# Substitutions in a minibinder against glyoxalase domain-containing protein 5

The target is glyoxalase domain-containing protein 5: MTVKSIKDTTAFYSKILGMEVTTFKGDRKALCFGEQKFNLHEVGKEFEPKASHPVPGSLDICLITEAPLDEVIARLKACDVPIEEGPVPRTGATGPIMSIYFRDPDRNLIEVSNYISS

The starting binder is: GLSIEENLDEMDEFSEAFQKTEAFQKLDNHPDVEEVEIVIRANPERPSYSIRVVIKPGVSAGRRRRIRRKGRELFRLMMRDARVFLAARRA

Predicted complex (target, then binder):
């Protein structure tokens, strides 16, 4: 993930989704979420390997969370982050999901979802 | 108290400084170690550090135990130094 500011990005995802910040190789950063991570590059300071088109704001991603969606909504409201759409039902990778949509600091489109158990 | 942004700034500054220490470099450069990572949890309730030691594949169980012990020792040193660093910054 290429971002304008690693500090702004790590603060955002720590506040909204409780992601952990990993530091390695001196000053490289990643965001850890469950068993997954986002490797971070600051625009203009990318290192190899990197995206072929390392452009801030180009992502449209869906994140599955174990946290109740109401809790994520409360965090978004407390941080004055507008919800652009949802809660709405959608089709997930392995089944139906309930989703909300918002923007991160680089205007990436972020979908956060729970799987619908019934 | 400090905001998540302020906690991250302080913790990140310390993390980058600690990675330059001889103690950290010794473990990070260990032949059986792929990488040593400092993990920051900056949640408002209780910000914390941890150390993750990524061990190369094929390392024996006995060597893994010794390396993980070195990781725990490094973590204790890091937490001692973090207390000094943060106290000096807030004084």

Nothing here has been measured; all structures and effects on binding are a model's predictions.

## Glutamine 19 to threonine, isoleucine 38 to asparagine, valine 39 to threonine, isoleucine 40 to tryptophan

This binder mutant is predicted to bind worse than the start, which remains the working design. Originally, binder Ile38 and Ile40 pair backbones with target Thr23 and Val21, while Gln19 hydrogen-bonds to the target's main chain. The mutant cannot be placed reliably, so disrupted strand pairing is only a guess.

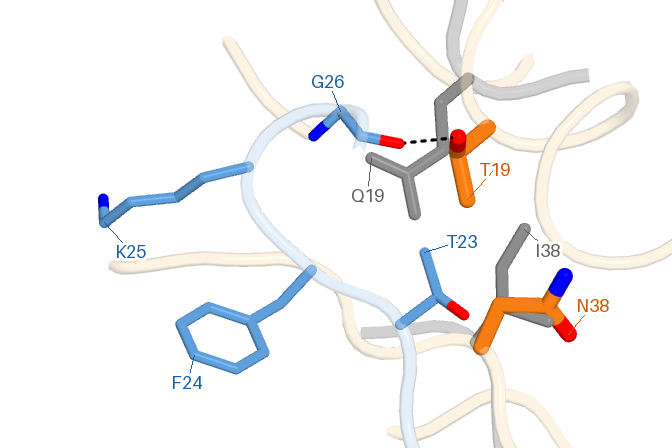
Glutamine 19 to threonine and isoleucine 38 to asparagine (old side chains gray, new orange), beside target Thr23 to Gly26 (blue). These views use one predicted model apiece and draw its polar contacts as dashes; the description keeps to bonds found in a majority of the models.

## Isoleucine 4 to methionine, valine 39 to isoleucine

Predicted binding is reduced, and neither substitution is kept. Binder residue 4 still rests against target Lys15, and residue 39 against target Glu20, so the contacts leave the loss unexplained.

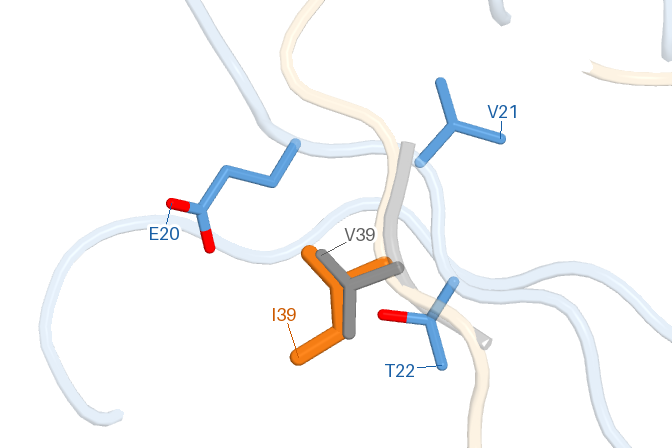
Valine 39 to isoleucine, beside target Glu20, Val21 and Thr22.

## Glutamate 5 to threonine, leucine 8 to glutamine, aspartate 12 to glutamate, glutamate 37 to phenylalanine

The mutant is far inferior by the score and is dropped. In the working design, Glu5 forms a salt bridge with target Lys15, and Leu8 covers target Thr10, Ala11 and Val21. Losing that charge and hydrophobic cover could hurt, but there is no trustworthy complex to check.

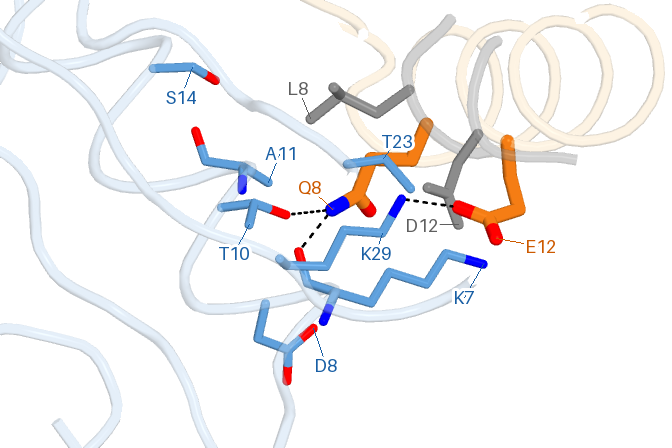
Leucine 8 to glutamine and aspartate 12 to glutamate, near target Thr10, Ala11 and Lys29.

## Aspartate 12 to phenylalanine

Predicted binding is greatly improved, and this becomes the working design. Asp12, on the binder's first helix, makes a salt bridge with target Lys29; Phe12 instead packs against that lysine and target Thr10 and Val21. Burying the nonpolar parts of these side chains, between the target's helix and strands, is probably worth more than the charge pair.

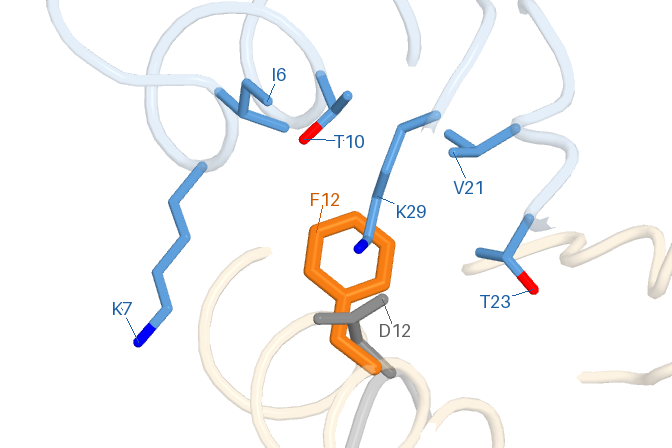
Aspartate 12 to phenylalanine, among target Thr10, Val21 and Lys29.

## Leucine 8 to tyrosine, phenylalanine 12 to tyrosine, glutamate 16 to alanine, glutamate 37 to histidine

Together these are predicted to be very damaging, and are discarded. Binder Tyr8, Tyr12 and His37 gain hydrogen bonds to target Ser14, Thr10 and Thr22, respectively. However, the salt bridges from binder Glu16 and Glu37 to target Lys29 and Lys37 disappear. The new bonds may do little more than replace bonds to water.

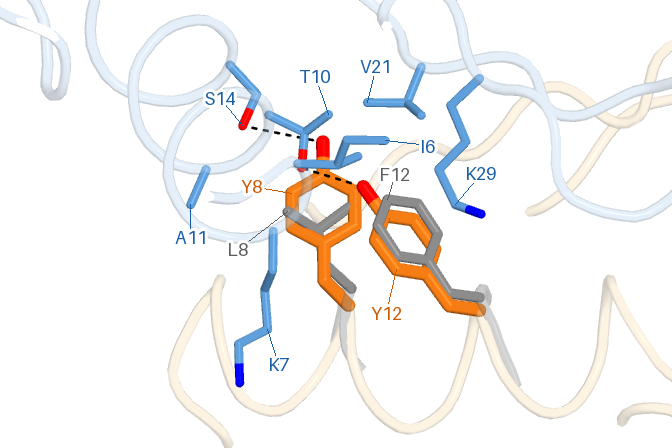
Phenylalanine 12 to tyrosine and leucine 8 to tyrosine, near target Thr10, Ser14 and Val21.

## Glutamate 5 to alanine, phenylalanine 12 to aspartate, glutamate 37 to aspartate, isoleucine 38 to methionine

The working design is far superior by the score and stays. The mutant has no dependable docking. Undoing binder Phe12 probably contributes, given its effect alone, and binder Ala5 cannot form a salt bridge with target Lys15.

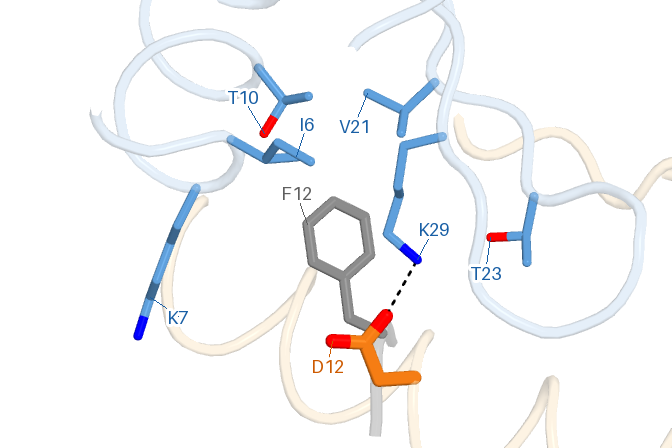
Phenylalanine 12 to aspartate, near target Thr10, Val21 and Lys29.

## Glutamine 19 to lysine, arginine 52 to methionine

This mutant is predicted to bind much worse and is set aside. Binder Gln19 hydrogen-bonds to target Thr23 and the backbone of Lys25 and Gly26, while binder Arg52 has no lasting target contact. Lysine may be a poor replacement for an amide that both donates and accepts hydrogen bonds, but with two substitutions and an uncertain placement, the cause stays open.

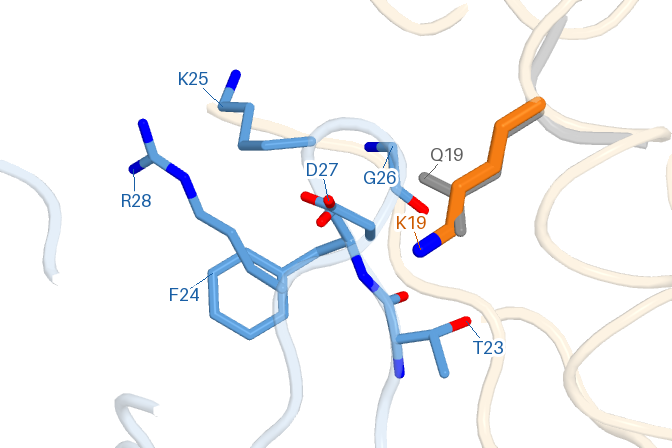
Glutamine 19 to lysine, overlaid on the working design's pose beside target Thr23 to Arg28.

## Glutamine 19 to methionine

The substitution is predicted to be damaging, so Gln19 stays. Methionine lies along target Thr23 to Gly26 but makes none of glutamine's hydrogen bonds. As this is the only substitution, it suggests that the loop favors a polar partner over packing alone.

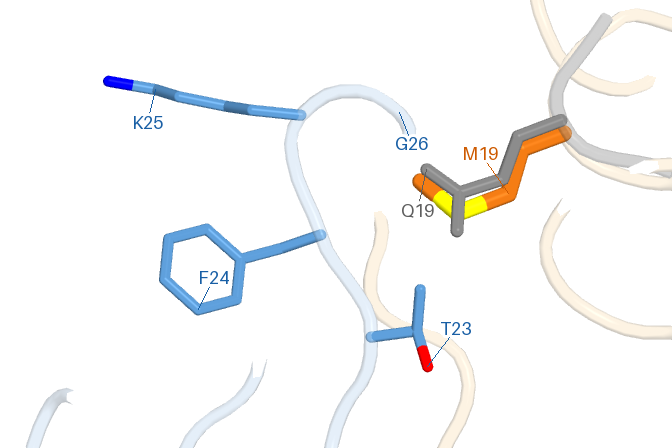
Glutamine 19 to methionine, beside target Thr23 to Gly26.

## Leucine 8 to aspartate, serine 15 to histidine, glutamate 34 to arginine, glutamate 37 to serine

Predicted binding is sharply reduced, and nothing carries forward. No convincing complex emerges. Plausible costs are a charge where binder Leu8 meets target Thr10 and Ala11, and the removal of binder Glu37's salt bridge with target Lys37.

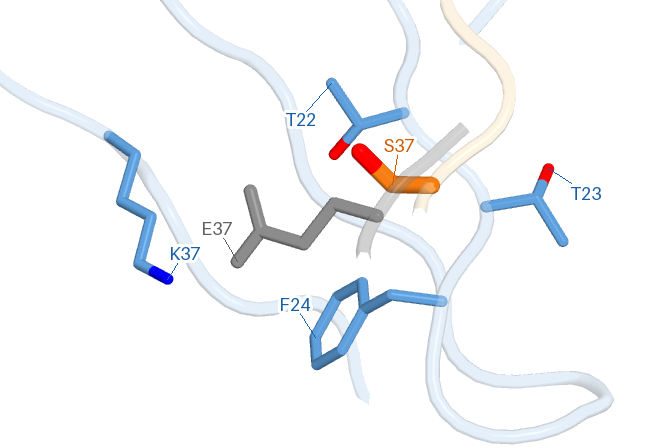
Glutamate 37 to serine, near target Thr22, Phe24 and Lys37.

## Serine 15 to tyrosine, glutamate 16 to histidine

By the score this pair is far inferior, and it is dropped. Binder Tyr15 reaches further than serine, packing against target Thr23 and hydrogen-bonding to the Gly26 backbone. But binder His16 lacks the salt bridge to target Lys29, Phe12 loses target Thr10, and Gln19 loses its bond to target Thr23. These losses may outweigh the additions.

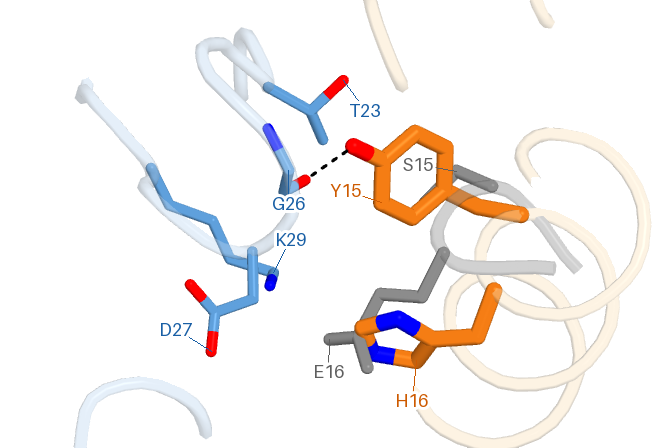
Serine 15 to tyrosine and glutamate 16 to histidine, near target Thr23, Gly26 and Lys29.

## Leucine 8 to isoleucine, phenylalanine 12 to glycine

The mutant is predicted to bind far worse and is not kept. Binder Ile8 only grazes the target helix that leucine packs against, and Gly12 gives up target Thr10 and Val21 and scarcely reaches Lys29. The pair appears to hollow out the nonpolar part of the interface.

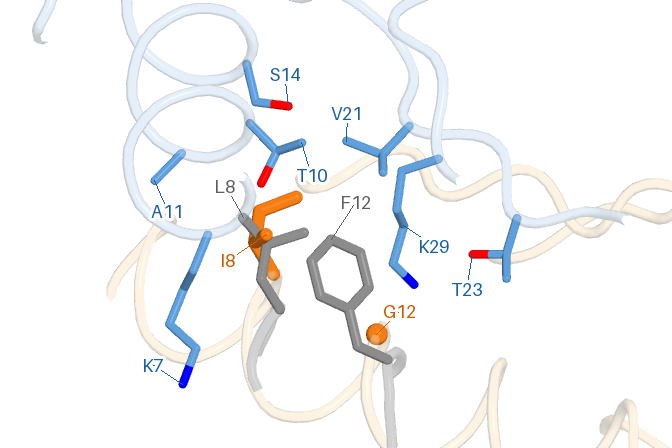
Leucine 8 to isoleucine and phenylalanine 12 to glycine, near target Thr10, Ala11 and Val21.

## Phenylalanine 12 to threonine, glutamate 16 to asparagine, valine 39 to histidine, arginine 52 to serine

Predicted binding is reduced, so the working design stands. Binder Thr12 keeps target Lys29 but misses Thr10 and Val21, and binder Asn16 offers that lysine a hydrogen bond in place of a salt bridge. A new bond from binder His39 to target Thr22 apparently does not compensate.

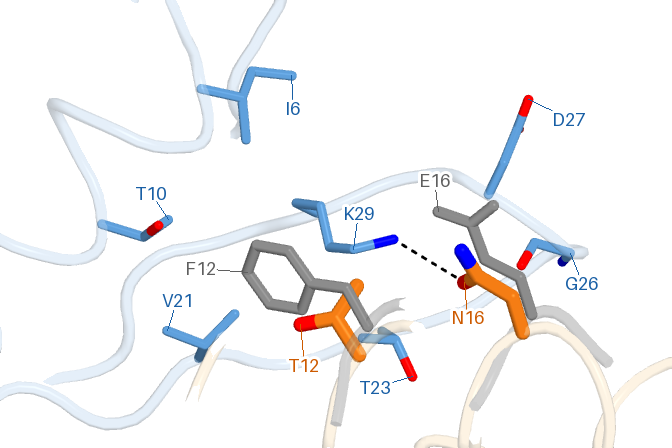
Phenylalanine 12 to threonine and glutamate 16 to asparagine, near target Thr10, Val21 and Lys29.

## Glutamate 16 to aspartate, serine 50 to arginine

This pair is predicted to be advantageous, and both join the working design. The shorter binder Asp16 retains the salt bridge to target Lys29. On the binder's second strand, Ser50 has no stable target contact, whereas Arg50 forms a salt bridge with target Glu20. The added charge pair is a plausible explanation, though neither substitution is tested alone.

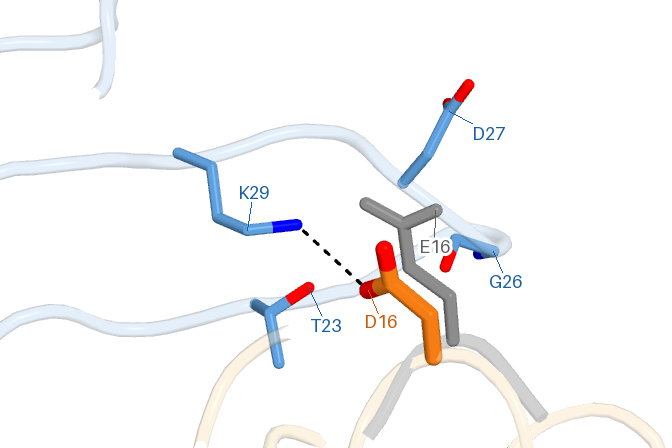
Glutamate 16 to aspartate, beside target Asp27 and Lys29.

## Serine 15 to aspartate, glutamine 19 to histidine, arginine 41 to aspartate, arginine 50 to alanine

The combination is predicted to be severely damaging and is discarded. Target Glu20 loses its salt bridge with binder Arg50 and now faces a like charge in Asp41. Binder His19 makes fewer hydrogen bonds than glutamine, and Asp16 loses its bridge to target Lys29. Poorer charge matching probably contributes.

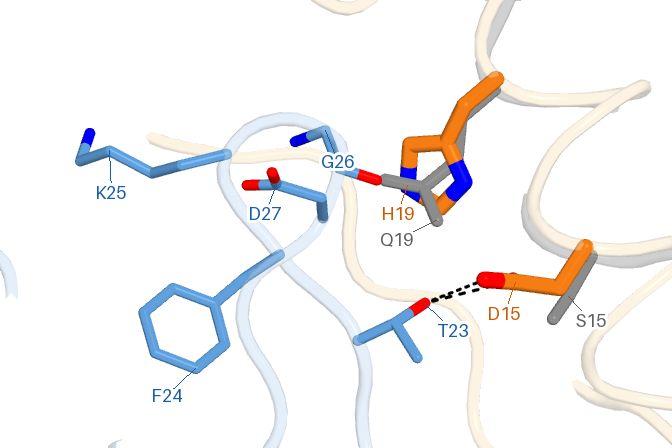
Glutamine 19 to histidine and serine 15 to aspartate, beside target Thr23 to Asp27.

## Glutamate 5 to leucine, glutamine 19 to threonine, glutamate 34 to valine, glutamate 35 to isoleucine

Predicted binding is much reduced, and none is retained. Binder Leu5 loses glutamate's contacts with target Ala11 and Lys15, while the short Thr19 holds only target Gly26. Extra packing of binder Ile35 against target Lys25 seems too little in return.

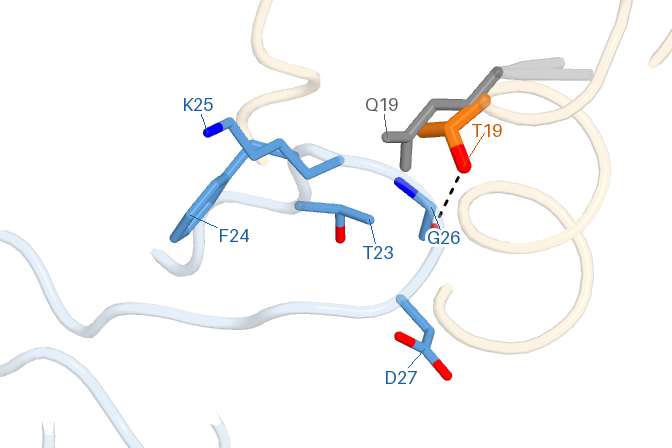
Glutamine 19 to threonine, beside target Thr23 to Asp27.

## Asparagine 7 to glutamine, glutamate 37 to leucine, isoleucine 40 to leucine, alanine 82 to leucine

This mutant is superior by the score, and all four carry forward. Binder Leu37 trades a salt bridge with target Lys37 for packing against target Phe24, a natural partner for an aliphatic side chain. Binder Leu40 preserves the backbone pairing and packing with target Val21. Binder residues 7 and 82 make no consistent target contact before or after, but could act through the fold, so the gain cannot be assigned to any one substitution.

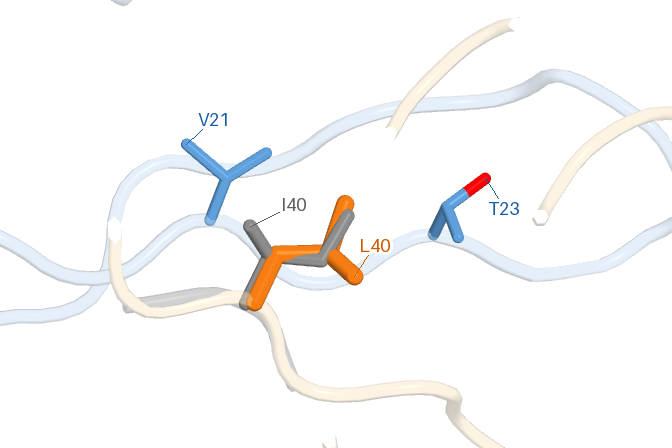
Isoleucine 40 to leucine, beside target Val21 and Thr23.

## Aspartate 16 to glutamate, valine 39 to leucine

The mutant is predicted to bind worse and is dropped. Either acid at binder position 16 contacts target Asp27 and Lys29, but binder Leu39 merely brushes target Glu20 and Thr22, where valine packs. A looser fit along the strand is possible, although the two effects are not separated.

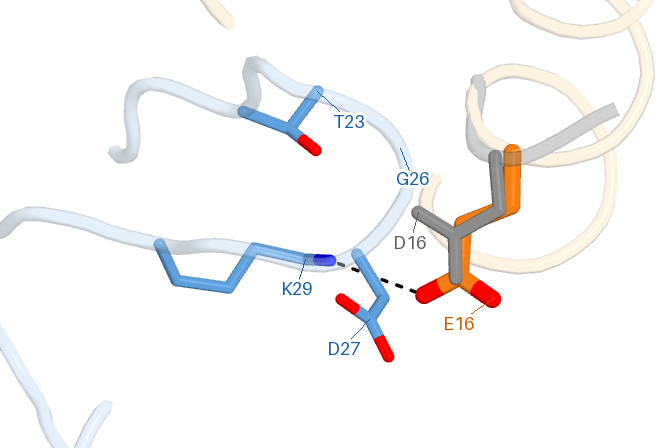
Aspartate 16 to glutamate, beside target Asp27 and Lys29.

## The final design and what the target favors

The best design overall carries Gln7, Phe12, Asp16, Leu37, Leu40, Arg50 and Leu82. It has a confidently modelled interface and is predicted to bind far better than the start.

Its sequence is: GLSIEEQLDEMFEFSDAFQKTEAFQKLDNHPDVEEVLIVLRANPERPSYRIRVVIKPGVSAGRRRRIRRKGRELFRLMMRDLRVFLAARRA

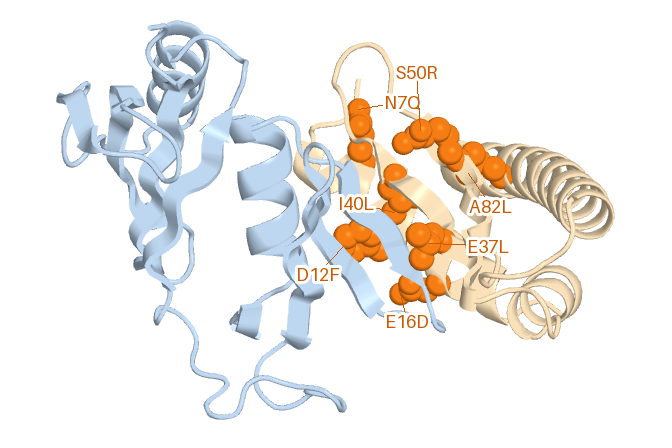
The final complex, with the target pale blue, the binder pale orange and substituted side chains as orange spheres.

On the binder's first helix, the predictions favor a hydrophobic center: phenylalanine at 12 against target Thr10, Val21 and Lys29, the only gain traced to a single substitution, with leucine at 8 beside it. Around these, the best design has acids at 5, 9 and 16 facing target Lys15, Lys7 and Lys29. Glutamine is favored at binder position 19, where it hydrogen-bonds to target Thr23 and the following loop.

On the binder's strands, the favored arrangement pairs the backbones of 38 and 40 with target Thr23 and Val21, with valine at 39 between them. Leucine at 37 against target Phe24 and arginine at 50 opposite target Glu20 also fit, though the evidence comes from combined substitutions.

The predictions disfavor mutants that put small or polar residues at binder position 12, replace Leu8 or Gln19, remove the acids at 5 or 16, or bring a negative charge near target Glu20. Of these, only aspartate at 12 and methionine at 19 are compared in isolation.